# A nanobody against a NIPSNAP family protein

The target was a NIPSNAP family protein from a bacterium of the Terrabacteria group, and the sequence may cover just one domain. The site combined a helical stretch with neighboring beta strands. The binder was a 116-residue nanobody. All structures were computer models, and every effect on binding was predicted from them rather than measured.

Target sequence: MLYELRVYEILPGRMPAMLARLERASEVFRQHGFDIAGVWTEVVDGNPRLIYINVYESLEAQQRQWEAFAQDPAWAAIEADSEEDGPIVAGVTSTFMDPAYFSPLK

Starting nanobody: QVQLVESGGGLVQPGGRLRLSCAASGFTRLYNLTQWYRQSPGTERELVAAILGSGSVLDYGDSVKGRFTISRDNAKTTVYLEMNSLKPEDTATYYCSARHGTKYYWGRGTQVTVSS

Predicted structure:
Amino acid sequence: MLYELRVYEILPGRMPAMLARLERASEVFRQHGFDIAGVWTEVVDGNPRLIYINVYESLEAQQRQWEAFAQDPAWAAIEADSEEDGPIVAGVTSTFMDPAYFSPLK
Amino acid sequence: QVQLVESGGGLVQPGGRLRLSCAASGFTRLYNLTQWYRQSPGTERELVAAILGSGSVLDYGDSVKGRFTISRDNAKTTVYLEMNSLKPEDTATYYCSARHGTKYYWGRGTQVTVSS
């Protein structure tokens, strides 16, 4: 299995909108076959961040699923609604990871 | 500003070998994902190999398995493609691609020609 760590830098005051956006988007993610191992929030030096880990069968699957998700009108509507009061995300990073041999997620 | 520069291409006889290099600048890290693609005129780009920052190889194209090896040197921020047992059908422009954030960046390519 391929694991992807995604870290979203959230604009000040916008974490509630981000959480609402992702809650609404959860069904769209499911429809596109996303397997999300967990979603977490944290604050470092006053900077809110949202973190989640995705699980894929392969790199090709990850690319295909994101392309399809990005083109889904249901996601476009959710994204537009959530940003009526301005942008939410300042930046995003993505890191592919190998599980350690003892990891409960393999 | 991210720049990827491929080098090491050239003309080689069938059965020969070449080593391609992909050097990156503007990245503070080459630890995400780096790929080699190739393209012959009139065809779509084809995945050749993919490697993670850990050194784990994610994939090789079916036509190059057992003949090509992808590797990386993090100290030099460089990814390599070792090409052995070259065949005329390996003739193509070879492109390096790197993923930063969620975006893919591409080099200009290096030509490999396998011919008698």

Numbering runs sequentially along each chain, without an antibody scheme. Each variant was built on the best design so far, called the parent, and compared with it.

## The CDR loops across strand and helix

In the starting model, binder L33, L52 and L58 covered hydrophobic target residues, including L59 and F96. In CDR3, R99 formed a salt bridge with target E4, and Y104 reached the helix.

N32→D + H100→K was predicted to bind worse than the parent. Binder N32, in CDR1, had only grazed target S94 and T95, while H100, in CDR3, had no consistent partner. The variant could not be placed reliably on the target, and those sparse contacts did not explain why.

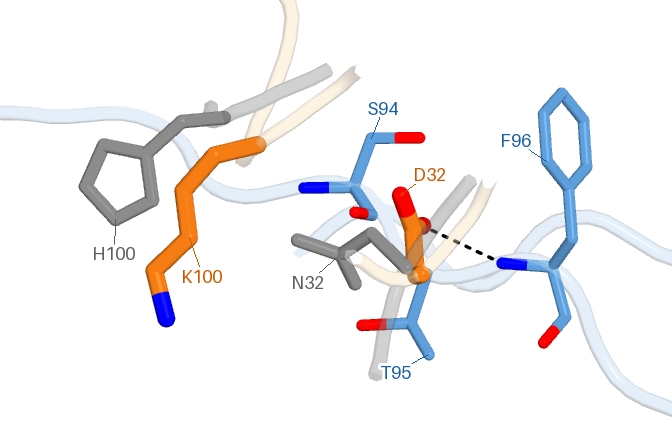
N32→D + H100→K near target S94, T95 and F96, with old side chains gray, new ones orange and target residues blue. In every panel, a dashed line is a polar contact in that particular model; the text goes by what most predictions agree on, which may be fewer bonds.

L33→N + Y104→K was computed to be unfavorable. Binder L33 had rested against target L59 and F96, and Y104 had hydrogen-bonded to target Q63. No dependable pose emerged. A polar amide is a poor substitute for leucine on a greasy patch, and lysine lacks tyrosine's ring, so either change could have been responsible.

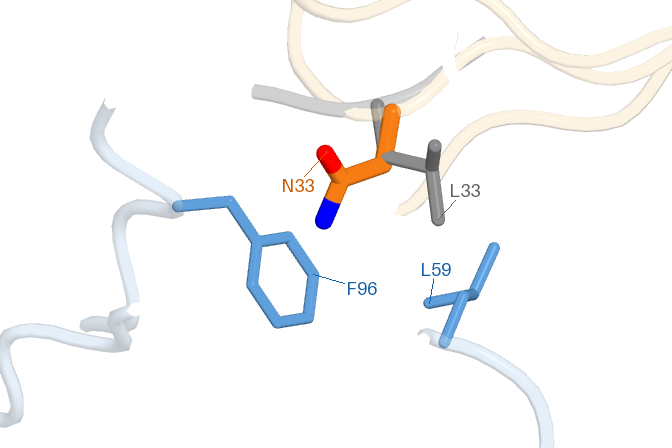
L33→N beside target L59 and F96, with the variant overlaid on the parent's pose.

With L52→V + Y104→F, predicted binding diminished. Valine shortened the CDR2 side chain that had touched target F96, and phenylalanine removed the hydroxyl available to bond with target Q63. The binder's placement became uncertain, and the two effects could not be separated.

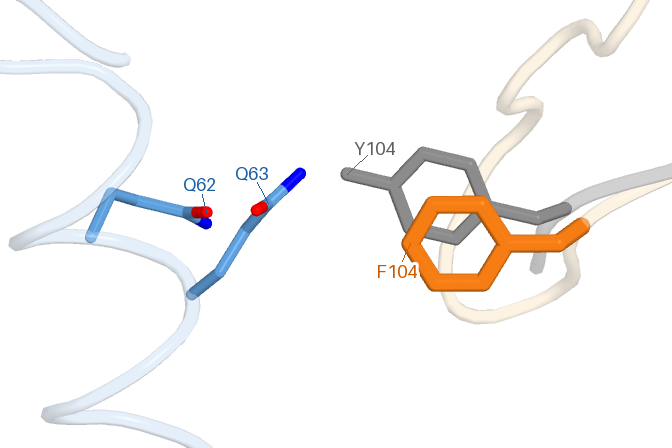
Y104→F near target Q62 and Q63, with the variant superimposed on the parent's pose.

G101→K + Y104→R was also predicted to bind worse. Binder G101 had skimmed the target strand at V92, T93 and S94, where a long lysine may have been hard to fit. Arginine replaced the tyrosine bonded to target Q63, and the model found no convincing arrangement.

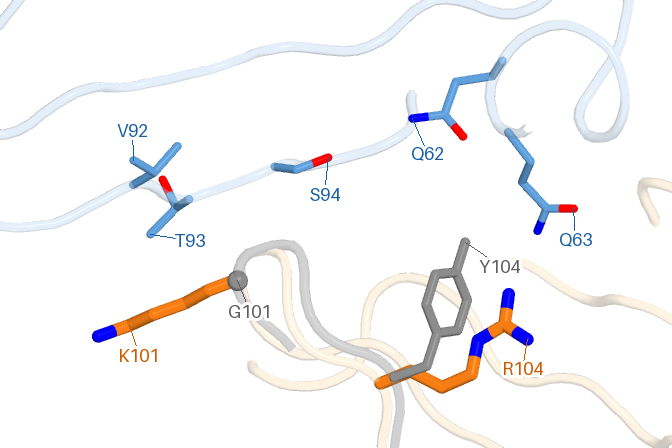
G101→K + Y104→R with target Q62, Q63 and V92 to S94.

N32→I + G101→S was predicted to diminish binding. Both binder positions had lain lightly against the target strand around S94. The variant had no trustworthy pose, and such faint original contacts offered little explanation. The starting design remained the parent.

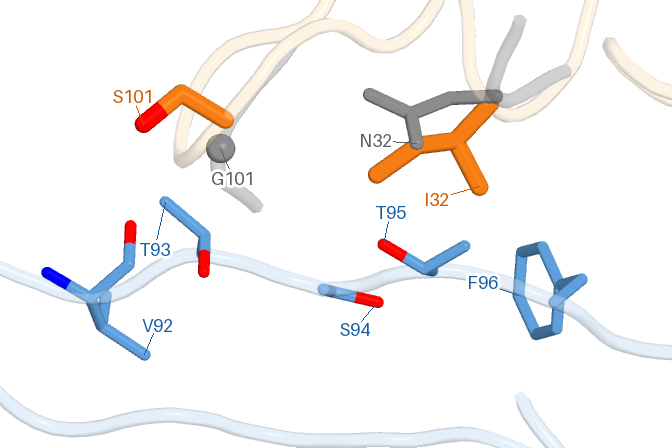
N32→I + G101→S along target V92 to F96, with the variant overlaid on the parent's pose.

## CDR2, CDR3 and the target's aromatic residues

S56→R + R99→F left predicted binding about the same. At binder position 56, a hydrogen bond to target D98 became a salt bridge with added packing. R99 had paired with target E4, hydrogen-bonded to S94 and leaned on F96, but it also sat near the like-charged target R6. Phenylalanine gave up the polar bonds, removed that likely repulsion and packed against target W66, S94 and F96.

Nearby, the backbone of binder G101 gained a hydrogen bond to target R6, binder T102 moved from target V92 to W66, and binder Y104 switched its bond from Q63 to Q62. Gains and losses may have cancelled, and the variant was not kept.

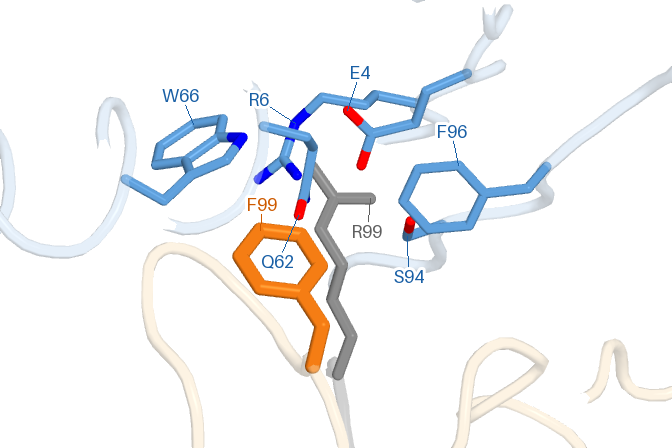
R99→F among target E4, R6, W66, S94 and F96, with the parent superimposed on the variant's pose.

L52→A + R99→F was predicted to bind better and became the parent. Binder F99 again replaced arginine's polar bonds with packing on target W66, while A52 no longer reached target F96. The pose shifted: binder L58 left target L2 and met F96, N32 settled against target S94, and framework L47 reached target E60. The contacts from binder S56 to target D98 and from T102 to V92 were lost.

An aromatic ring plausibly suited W66, and the smaller alanine may have let the binder reseat. Neither change was tried alone, so the credit belonged to the pair.

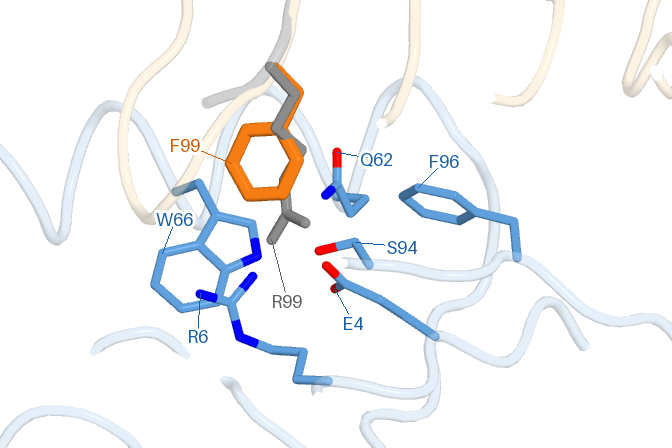
R99→F amid target E4, R6, W66, S94 and F96, with the earlier binder overlaid on the new pose.

## The target strand and the helix beside it

G101→S made no appreciable difference to predicted binding and was not carried forward. Both glycine and serine hydrogen-bonded to target R6 through the binder's backbone. That bond needs no particular side chain, which probably explained why a small one was tolerated.

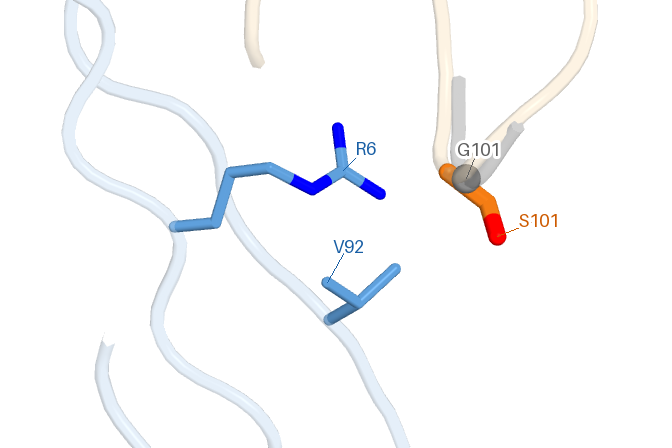
G101→S beside target R6 and V92.

N32→D on its own was computed to be favorable, and it joined the parent. Binder N32 had packed on target S94 and hydrogen-bonded to its backbone. Aspartate preserved both interactions and added packing on target T93. It is nearly the same size as asparagine, and its charged carboxylate may have been a stronger acceptor for a backbone NH. This change had been part of an unfavorable pair on the starting design, so its value probably depended on the pose or the accompanying change.

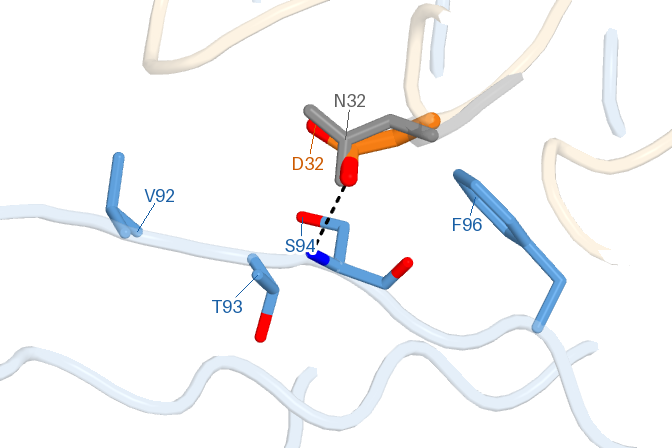
N32→D against target V92, T93, S94 and F96.

G101→S + Y104→Q was predicted to bind far worse, with no reliable pose. In the parent, binder Y104 hydrogen-bonded to target Q62 and lay across Q62, Q63, W66 and E67. Glutamine can form hydrogen bonds but offers no broad ring for packing. Because serine at 101 had been neutral alone on the previous parent, losing the tyrosine was the likelier cause.

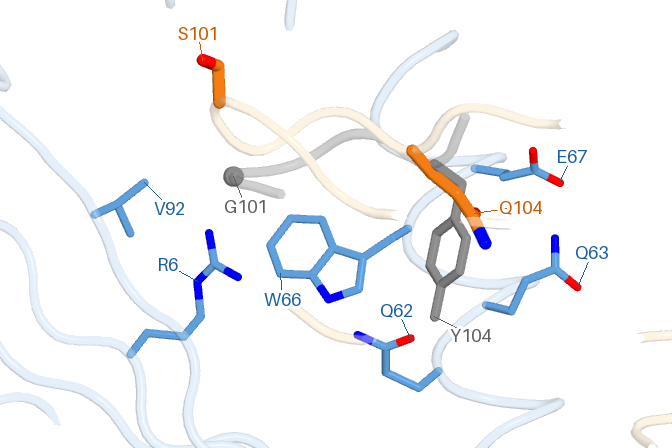
G101→S + Y104→Q near target R6, V92, Q62, Q63, W66 and E67, with the variant overlaid on the parent's pose.

Predicted binding fell sharply with D32→A + Y104→R. Alanine removed the binder carboxylate at target T93 and S94, while arginine replaced the ring lying along the helix. Although target E67 offered a possible charge partner, no convincing complex emerged. Disturbing the strand and helix contacts together may have been too much.

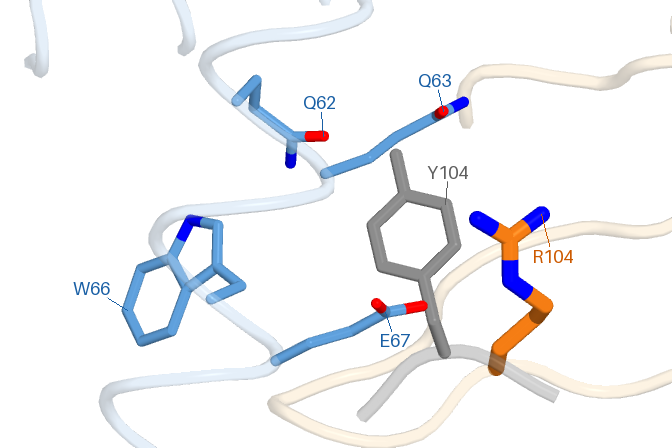
Y104→R beside target Q62, Q63, W66 and E67.

Q35→R + G101→L was computed to be strongly unfavorable, and the binder's position was again uncertain. Binder Q35 had only brushed target L59, an unpromising neighbor for a charge. Leucine added bulk where the backbone of binder G101 approached target R6. Either mismatch could have unsettled the interface.

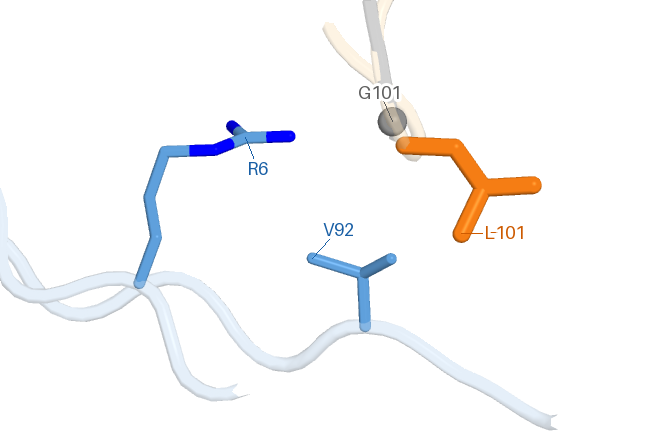
G101→L next to target R6 and V92.

G53→A + H100→K was predicted to boost binding, and both changes were kept. Binder position 53 had no lasting target contact before or after. H100 had scarcely reached target V92, whereas the longer, flexible lysine hydrogen-bonded to its backbone. Binder L33 meanwhile lost its packing on target L59. The new bond was a plausible source of the gain, although alanine might also have helped by stiffening CDR2.

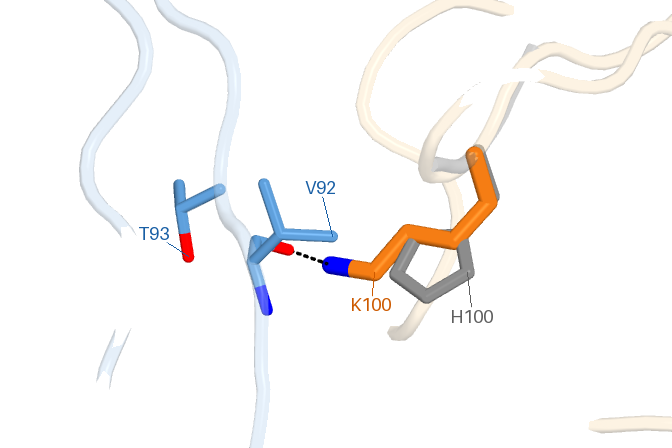
H100→K beside target V92 and T93.

D32→F + Y104→F was predicted to bind much worse. Binder F104 still packed on target Q62, Q63, W66 and E67, but without a hydroxyl it could not bond to Q62. F32 lost aspartate's hold on target T93 and S94. The contacts from binder K100 to target V92 and from F99 to F96 also disappeared. Keeping the ring on the helix was evidently not enough to offset these losses.

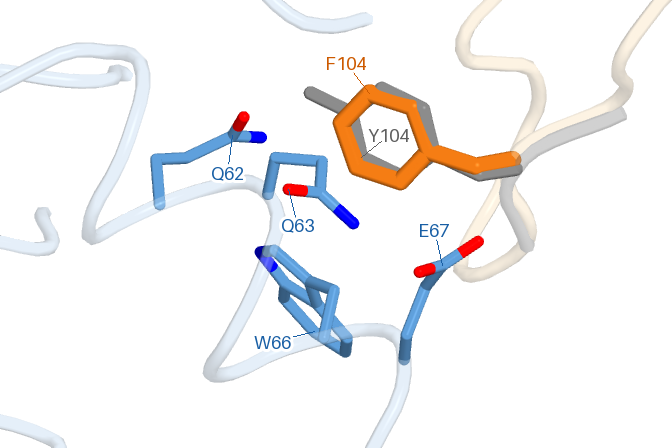
Y104→F against target Q62, Q63, W66 and E67.

## CDR1 and CDR3 around the contact surface

Y31→F + T34→M was computed to be favorable and became the parent. Neither CDR1 position touched the target consistently, before or after, so contacts did not explain the gain. The more hydrophobic side chains may have supported the loop from within the binder.

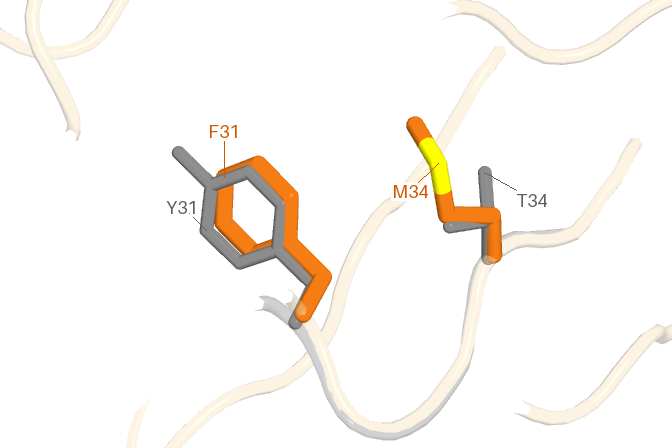
Y31→F + T34→M, with no target residue close enough to be drawn.

T102→S + Y104→E was predicted to diminish binding greatly, and no dependable pose was found. Serine lacks the methyl group of binder T102, which had packed on target W66. Glutamate removed the ring at binder position 104 and would have brought a negative charge near target E67. Both lost packing and repulsion were plausible causes.

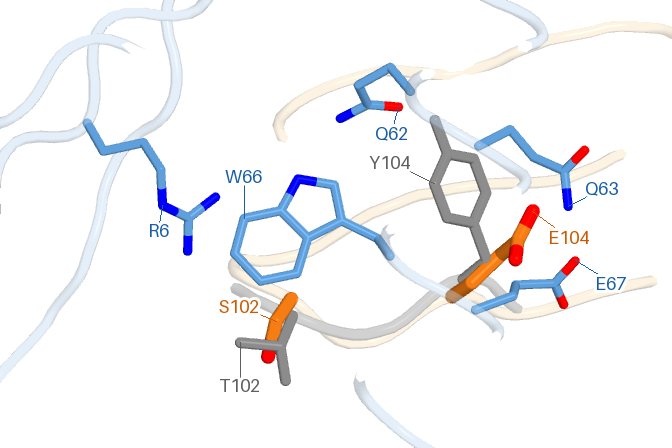
T102→S + Y104→E near target R6, Q62, Q63, W66 and E67, with the variant superimposed on the parent's pose.

## The whole interface

The best design carried Y31→F + N32→D + T34→M + L52→A + G53→A + R99→F + H100→K. It was predicted to bind far better than the start, with a confidently modelled interface.

Final nanobody: QVQLVESGGGLVQPGGRLRLSCAASGFTRLFDLMQWYRQSPGTERELVAAIAASGSVLDYGDSVKGRFTISRDNAKTTVYLEMNSLKPEDTATYYCSAFKGTKYYWGRGTQVTVSS

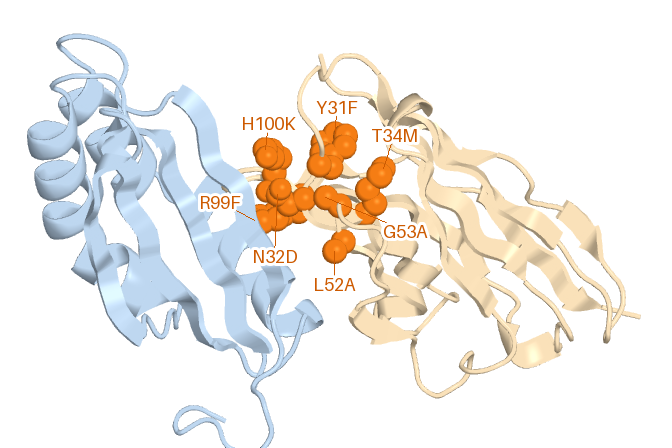
The final complex, with the target pale blue, the binder pale orange and side chains that differ from the start as orange spheres.

The predictions favored hydrophobic cover for target W66, F96 and L59, supplied by binder F99, T102, L33 and L58. Along the helix, they favored tyrosine at binder position 104, with a ring for packing and a hydroxyl for target Q62. The binder's framework contributed too, with L47 meeting target E60 and W106 meeting Q63 and E67.

Along the strand, the models favored polar side chains that could bond to the target's backbone: binder D32 to S94, K100 to V92 and R29 to A90. Glycine or serine suited binder position 101, whose own backbone bonded to target R6. Alanine at binder position 52 accompanied the favored pose, and the salt bridge to target E4 was dispensable.

The predictions argued against replacing binder Y104, adding bulk at 101, making L33 polar or putting a nonpolar residue at 32. Each of these was tried only alongside another change, so the warnings are inferences. The firmest concerned Y104, since every variant lacking it was predicted to bind worse.